Nanobody mutations at the surface of phosphoglycolate phosphatase

The nanobody covered a patch of bacterial phosphoglycolate phosphatase made of short helical stretches and neighbouring loops, where hydrophobic side chains lay among acidic and basic ones. Every structure and binding effect described here was computed, so each is a plausible estimate and none is a measurement.

Target sequence: MTSSAPVRAVLFDLDGTLLDTAPDMIGALNALRDERGLEPLPFADLRPFVSHGSVALVRLGFPDATPSEFETLRQRFLELYGARIAEGTRPFPGTEALLDALEERRIPWGIVTNKPTRLTEALLEALELRHRACSVVCGDTFPERKPHPRPLLHAAAEAGAAPTQCLFVGDAQRDVLAARAAQMRALVARFGYIGPEDRVDSWPAHGWIDSPLDVLGWLDREADDPFLRR

Starting nanobody sequence: QVQLVESGGGLVQPGGSLRLSCAASGIIDNGSIRGWYRQAPGKQRELVARSLSRRFINYADSVKGRFTISRDNDKSTVYLQMNSLKPEDTAVYYCNIVKIGSYDPWEENSWGQGTQVTVSS

Predicted complex (target, then binder):
Amino acid sequence: MTSSAPVRAVLFDLDGTLLDTAPDMIGALNALRDERGLEPLPFADLRPFVSHGSVALVRLGFPDATPSEFETLRQRFLELYGARIAEGTRPFPGTEALLDALEERRIPWGIVTNKPTRLTEALLEALELRHRACSVVCGDTFPERKPHPRPLLHAAAEAGAAPTQCLFVGDAQRDVLAARAAQMRALVARFGYIGPEDRVDSWPAHGWIDSPLDVLGWLDREADDPFLRR
Amino acid sequence: QVQLVESGGGLVQPGGSLRLSCAASGIIDNGSIRGWYRQAPGKQRELVARSLSRRFINYADSVKGRFTISRDNDKSTVYLQMNSLKPEDTAVYYCNIVKIGSYDPWEENSWGQGTQVTVSS
Repeated sequence: MTSSAPVRAVLFDLDGTLLDTAPDMIGALNALRDERGLEPLPFADLRPFVSHGSVALVRLGFPDATPSEFETLRQRFLELYGARIAEGTRPFPGTEALLDALEERRIPWGIVTNKPTRLTEALLEALELRHRACSVVCGDTFPERKPHPRPLLHAAAEAGAAPTQCLFVGDAQRDVLAARAAQMRALVARFGYIGPEDRVDSWPAHGWIDSPLDVLGWLDREADDPFLRR
Repeated sequence: QVQLVESGGGLVQPGGSLRLSCAASGIIDNGSIRGWYRQAPGKQRELVARSLSRRFINYADSVKGRFTISRDNDKSTVYLQMNSLKPEDTAVYYCNIVKIGSYDPWEENSWGQGTQVTVSS
């Protein structure tokens, strides 16, 4: 503990930040392709798109689908994913230690994800994480989703912290944009689902982390950052 | 809404080449679908090329092997390299950016005003 503790709450994106969801999401897509007589797509080709959700994955898996076929495939993908919600999904290495450290310091932490509530709740319950989060804001909690700031602002209020006292950690450009719009500090999880097309250095983030535990080094920094003021 | 401005169209002889550019007014989200469409007089607008990423690209059969979609994310620009042009490629070419949802199928389409490509015999 230092004489200055400017971060009072930590908010996380889910996929590619807190949890490594790629095995189950990619597994569900390839199970769907198998149902339709198609060869699986390579895990490495799909991994960068996991944070873009079911829409991106199904478009990649079925590029020739008509609008009605796409919606049918997307619904089936969600069923298959839901049936395997936590078979391979685990926290990234270092995440459990990070969450333990936040809780020991009495720093509330929450989740802001574009993942739907039904899937998010099932996943968090399966991993025994739901009861530890001070806030869980999902893709259908509000009409607005990241990069809109409303989900982050709601989570900050539930954590009892002003936006300038919050740290938001995510692996996607939309996470950084949402945090900027909410006047929060943003860290990029470089261990997440970042692809070769991502220009992470150009994102208006406050910094980046290469391991979940790197968050701890940010807790004692001052919140007064001109980059975050408006 | 991203504003899109196409350029690079013009008049070209059969067998020639043109490179179309589409400049966006702001940041294009990496998950957005980038595309080129065309519309010949009296015909419906048709897909030419669609790209979710540099590795996941769809071309219309009529242009496969002759046209290449590409992108420069630092300049927020989408390109269409058109080689071995034929008179039937004559059309207005439109740039399209589609923002897509993560877990629901909403889409937000942005379209340019179009650029004329004419391949005269």

Residues are numbered sequentially along each chain, without an antibody numbering scheme. At the start, the binder's CDR2 loop lay across target D45, F49 and L60, while CDR3 ran along target G53 to A56 and reached N114 to P116. CDR1, CDR2 and the framework met target E197 to R199. Each new design was made by mutating the best binder so far, called the working design, and was compared with it.

1. The first design was F56L+S102G. In CDR2, F56 rested against target D45 and L60, and in CDR3, S102 formed backbone hydrogen bonds with target S54 and V55. Introducing these mutations was predicted to lower binding sharply. L56 kept only L60, and G102 bonded only to V55. A smaller hydrophobic side chain and a more flexible backbone may both have loosened the fit, and the starting sequence was kept.

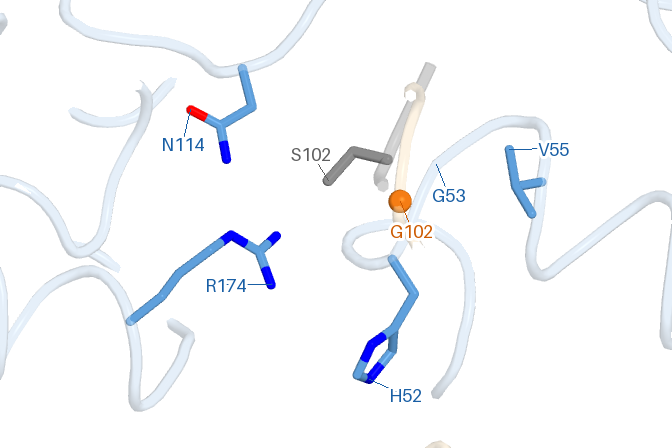
S102G is shown near target H52, V55 and N114, with the old side chain gray, the new one orange and target residues blue. Each close-up shows one of several predicted models, with close polar atoms joined by dashes; the text counts only contacts that most of the models share.

2. S32N+S102D changed S32, a CDR1 residue with no lasting target contact, and S102, with its backbone bonds to target S54 and V55. The pair was expected to improve binding. D102 kept those bonds, pressed against target H52 and N114, hydrogen-bonded to N114 and formed a salt bridge with target R174. N32 still made no regular contact, so the carboxylate was the likelier cause, though it was not tested alone. This became the working design.

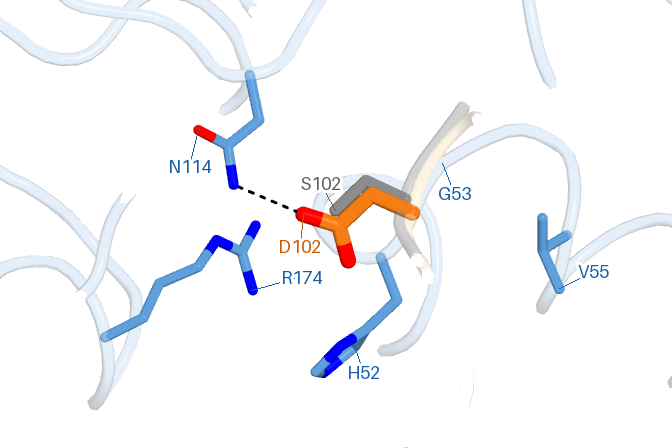
S102D is shown with target H52, G53, V55, N114 and R174.

3. Y103P+P105I altered CDR3. Y103 sat in a pocket lined by target G53, S54, L78, N114, K115 and P116, with a hydrogen bond to K115 and another from its backbone to target R74. P105 leaned on R74. The predicted effect was strongly unfavorable. The binder shifted, P103 only grazed target V55 and R59, I105 met R59, and binder D102 lost its bond to S54. Emptying the pocket probably unseated the loop.

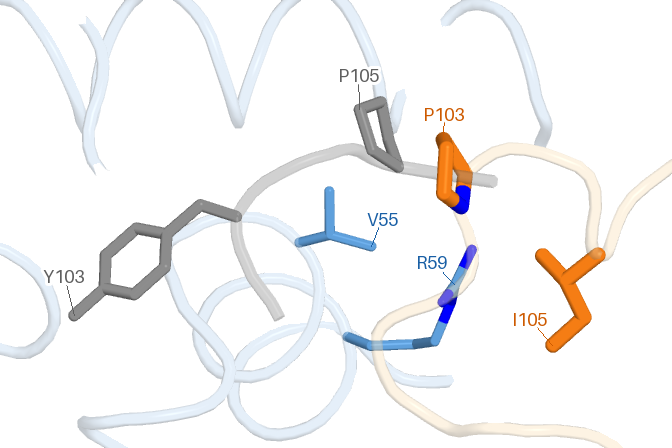
Y103P+P105I is shown by target V55 and R59, with the old binder laid onto the new pose.

4. In D29S+R55S, the CDR1 residue D29 had only brushed target H52 and Q173, while R55 in CDR2 had formed a salt bridge with target D45. The modelled binder was likely much looser than the working design. S29 stayed at the fringe, and S55 hardly reached D45. Since D29 had touched so little, the lost charge pair was the more plausible explanation.

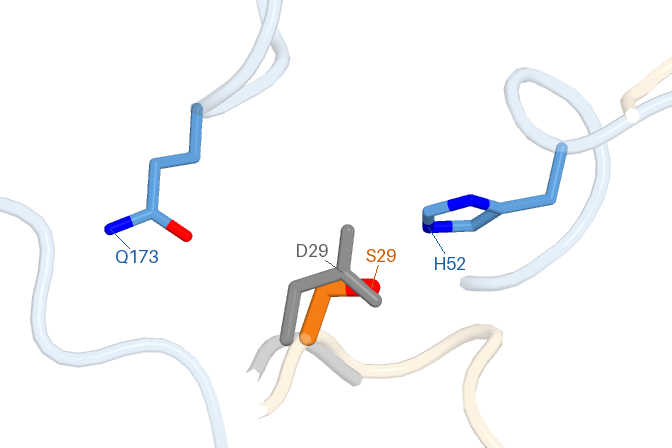
D29S is shown beside target H52 and Q173.

5. L52D+Y103L replaced L52, which lay against target R59 and L60 from CDR2, and the pocket residue Y103. The predicted affinity trailed that of the working design by a wide margin. The binder could not be placed reliably, so no new contacts could be read. Putting a charge beside a target leucine and removing the aromatic ring could each have been costly.

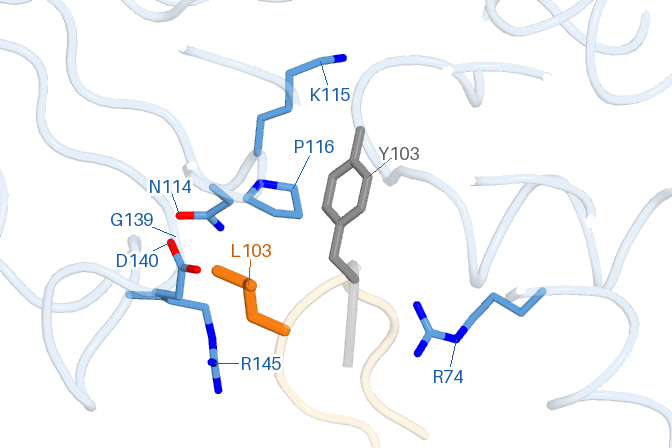
Y103L is shown with target R74, N114, K115, P116 and R145.

6. R54Y+Y103P changed R54 in CDR2, which lay against target E197 and bonded to it through the backbone, along with Y103 in its pocket. The complex was predicted to form far less readily. Y54 touched target P196 and E197, but P103 left the pocket and the binder shifted, again breaking the bond from binder D102 to target S54. The resemblance to design 3 pointed to the shared proline.

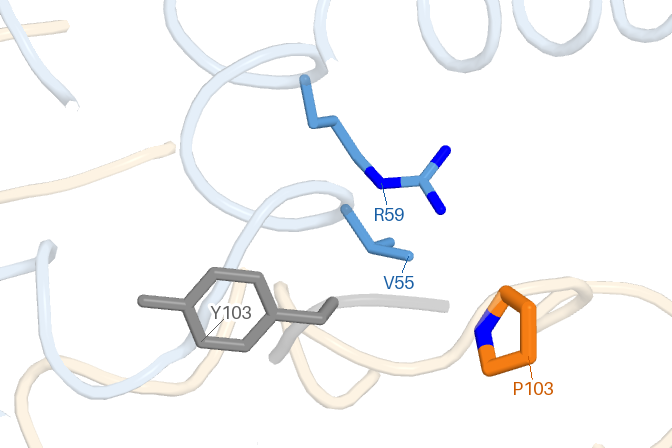
Y103P is shown near target V55 and R59, with the old binder laid onto the new pose.

7. R55H+P105A replaced the salt-bridge partner of target D45 and the proline resting on target R74. These mutations were predicted to reduce binding greatly, and no trustworthy arrangement of the complex emerged. Histidine is shorter than arginine and mostly uncharged at neutral pH, so it probably paired poorly with D45. Alanine may also have relaxed CDR3.

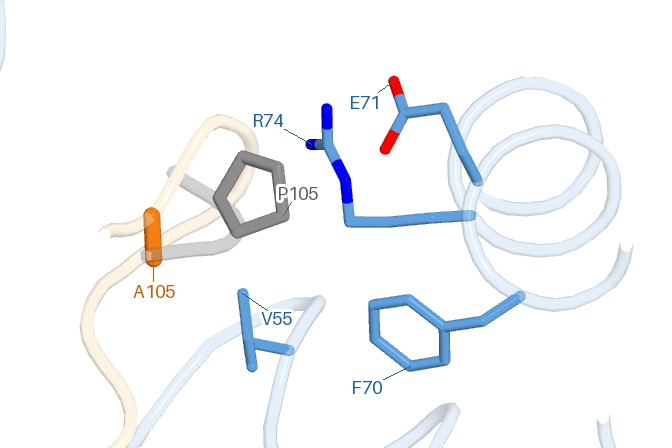
P105A is shown near target V55, F70, E71 and R74, with the variant laid onto the earlier design's pose.

8. L52D+S53Y changed adjacent CDR2 residues, of which L52 touched target R59 and L60, and S53 touched target F49. Binding was expected to weaken considerably. D52 did form a salt bridge with R59, and Y53 spread over target F49, A56 and L60. However, binder F56 lost target L41 and D45, and binder I100 lost A56. The new contacts apparently did not make up for the disturbed packing.

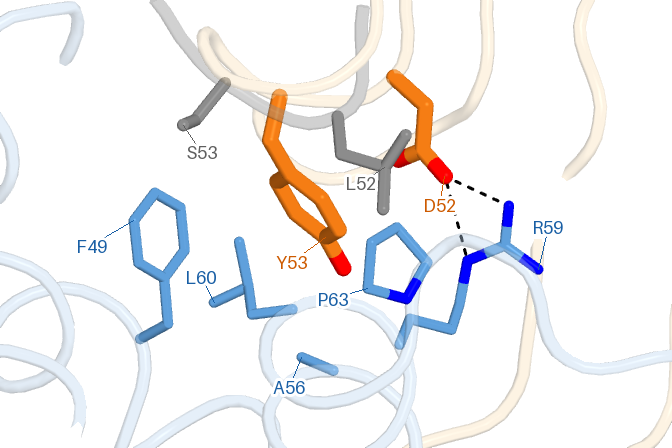
L52D+S53Y is shown with target F49, A56, R59, L60 and P63.

9. N30D+I100F changed N30 in CDR1, which touched target F49, and I100 in CDR3, which touched target V55 and A56. The computed effect was unfavorable for binding. D30 sat against target D198, where like charges probably repelled. F100 kept the old contacts and added target R59, while binder P105 lost target R74, so the bulkier ring may also have displaced the loop.

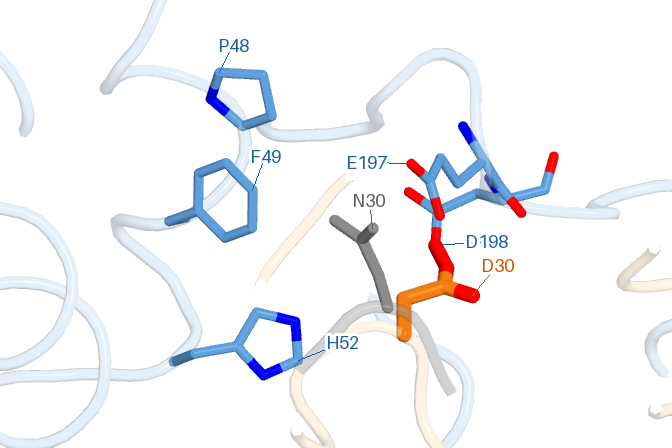
N30D is shown among target P48, F49, H52, E197 and D198.

10. I27T+R55K altered I27, a CDR1 residue against target L177, and R55, paired with target D45. The modelled binder was likely on par with the working design, which was retained. T27 left L177 and only skimmed target Q173, while K55 preserved the salt bridge. This suggested that the L177 contact was dispensable and that lysine could supply the charge and reach that serine and histidine lacked.

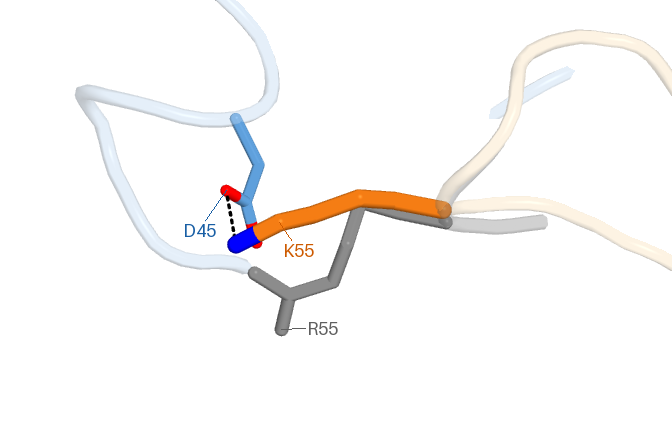
R55K is shown opposite target D45.

11. L52I+R55K combined a change to L52, which lay on target R59 and L60, with the same replacement opposite target D45. The predicted affinity roughly equalled that of the working design, so neither mutation was kept. I52 held both contacts and added target P63, K55 again paired with D45, and binder N58 hydrogen-bonded to target D64. Conserving the chemistry seemed to be enough, and the extra contacts brought no clear gain.

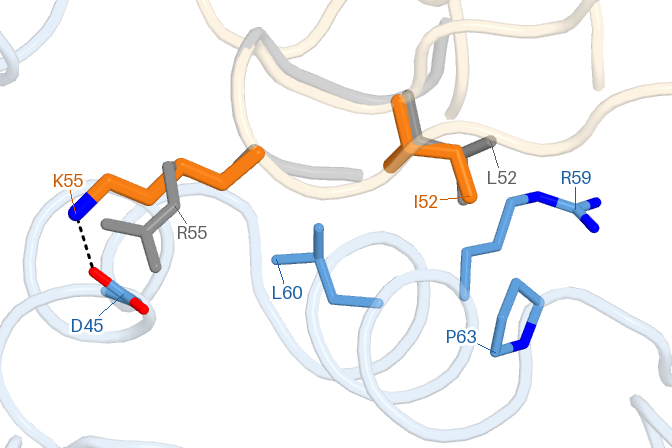
L52I+R55K is shown with target D45, R59, L60 and P63.

12. S53T+R55S changed the serine touching target F49 and the arginine paired with target D45. In the prediction, the complex formed much less readily. T53 still touched F49, but S55 had no lasting partner, and binder F56 also lost D45. As in design 4, the missing positive charge was the likely cause.

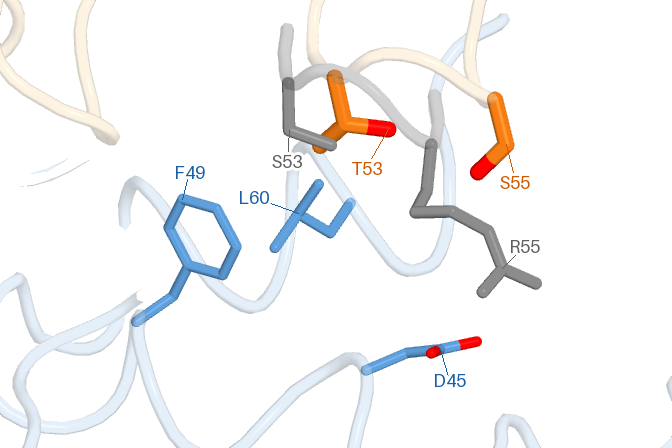
S53T+R55S is shown with target D45, F49 and L60.

13. N30L+Y103F replaced N30, beside target F49, and removed the hydroxyl from Y103, which hydrogen-bonded to target K115. Introducing them was predicted to lower binding. L30 touched target P48, F49 and E197. F103 filled the pocket and reached target M25, but lacked the K115 bond. The loss was milder than with proline or leucine at 103, suggesting that the ring did much of the work. Either the missing hydroxyl or L30 could have explained the decline.

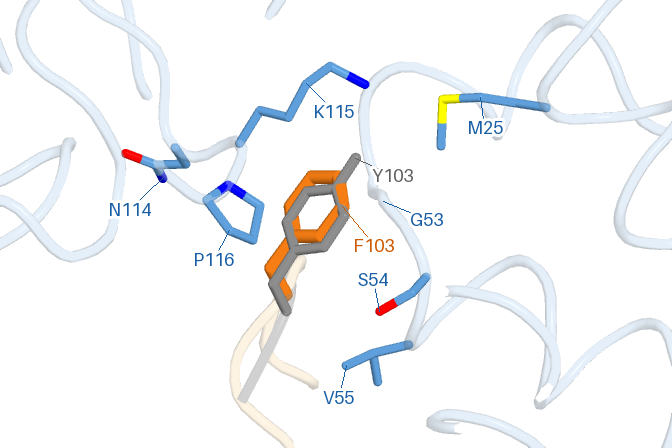
Y103F is shown among target M25, G53, S54, N114, K115 and P116.

14. G31K+R54P changed G31 in CDR1, which scarcely reached target H52, and R54, whose backbone bonded to target E197. The pair was expected to leave binding about as it was, and was not carried forward. K31 lay against target P48, F49 and H52, bonded to the P48 backbone and formed a salt bridge with target D198. P54 lost the backbone bond, and binder R71 lost its salt bridge to E197. Gains and losses may have cancelled.

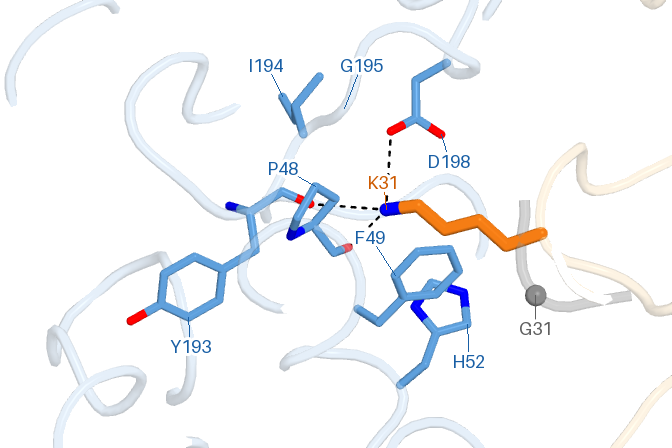
G31K is shown near target P48, F49, H52 and D198.

15. G101F+Y103D changed G101, a CDR3 residue in faint contact with target H52 and V55, and the pocket tyrosine. The computed effect was heavily unfavorable, and the binder's position was too uncertain to assign contacts. Aspartate probably could not fill the space left by an aromatic ring, and phenylalanine may have crowded the neighbouring backbone.

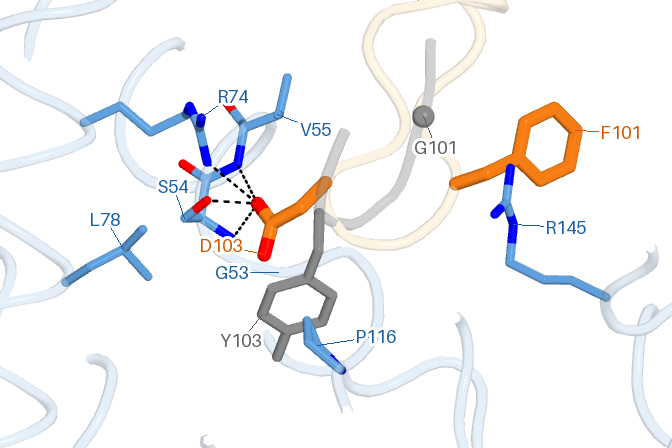
G101F+Y103D is shown with target G53, S54, V55, R74, L78 and P116.

16. G101L+P105G again replaced the glycine near target H52 and V55, this time with the proline on target R74. The modelled binder was likely far looser than the working design. Both new residues made only glancing contacts, and binder D102 lost target H52, its backbone bond to S54 and its salt bridge to R174. The original glycine and proline probably shaped the loop that positioned D102.

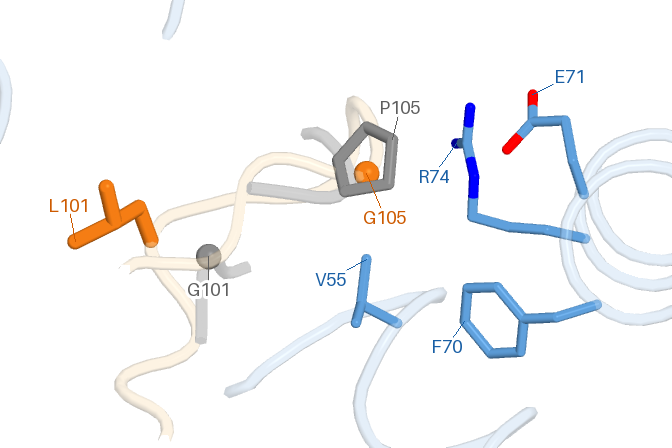
G101L+P105G is shown near target V55, F70, E71 and R74.

17. N30S+G31Y changed N30, against target F49, and G31, just within reach of target H52. The predicted affinity exceeded that of the working design. S30 bonded to the backbone of target E197, while Y31 lay against target F49, H52, E197 and D198 and hydrogen-bonded to D198. Binder N73 also gained a bond to E197, though binder I100 lost target A56. The tyrosine plausibly filled space that glycine had left empty, but neither mutation was tested alone. Both were kept.

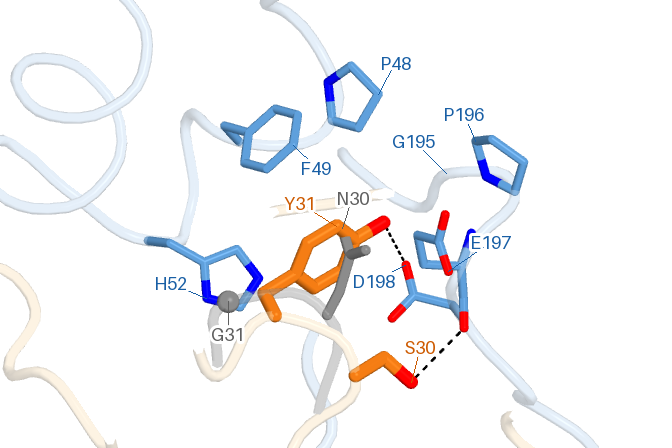
N30S+G31Y is shown with target P48, F49, H52, E197 and D198.

Design 17 was the best overall, carrying N30S+G31Y+S32N+S102D. It was predicted to bind far better than the starting nanobody, and its interface was modelled with confidence.

Final sequence: QVQLVESGGGLVQPGGSLRLSCAASGIIDSYNIRGWYRQAPGKQRELVARSLSRRFINYADSVKGRFTISRDNDKSTVYLQMNSLKPEDTAVYYCNIVKIGDYDPWEENSWGQGTQVTVSS

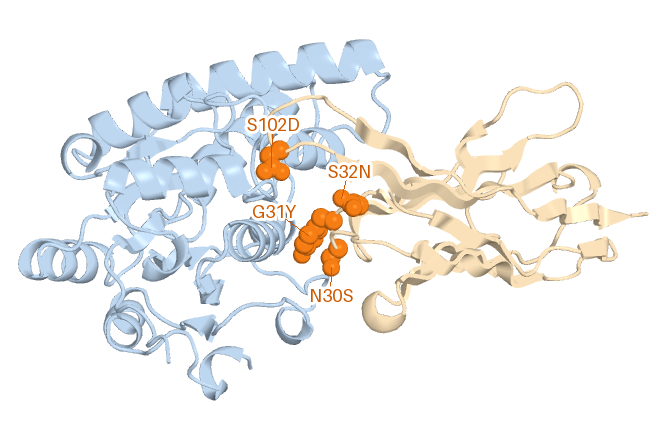
The whole final complex is shown with the target pale blue, the binder pale orange and the side chains that differ from the start as orange spheres.

For this target, the predictions favored a CDR3 with tyrosine at binder position 103, filling the pocket by target L78 and N114 to P116, and aspartate at 102, facing target N114 and R174. Glycine at 101 and proline at 105 appeared to support that arrangement. In CDR2, they favored arginine or lysine at 55 opposite target D45, leucine or isoleucine at 52 against target R59 and L60, and keeping phenylalanine at 56. In CDR1, they favored a small polar residue at 30 with tyrosine at 31, between target F49, H52 and the acidic E197 and D198.

The predictions argued against a non-aromatic residue at binder position 103, a short or uncharged one at 55, an acid at 30 or 52, and bulk at 101. Because the mutations always came in pairs, these preferences remained inferences, best supported at 55 and 103, where the pattern recurred with different partners.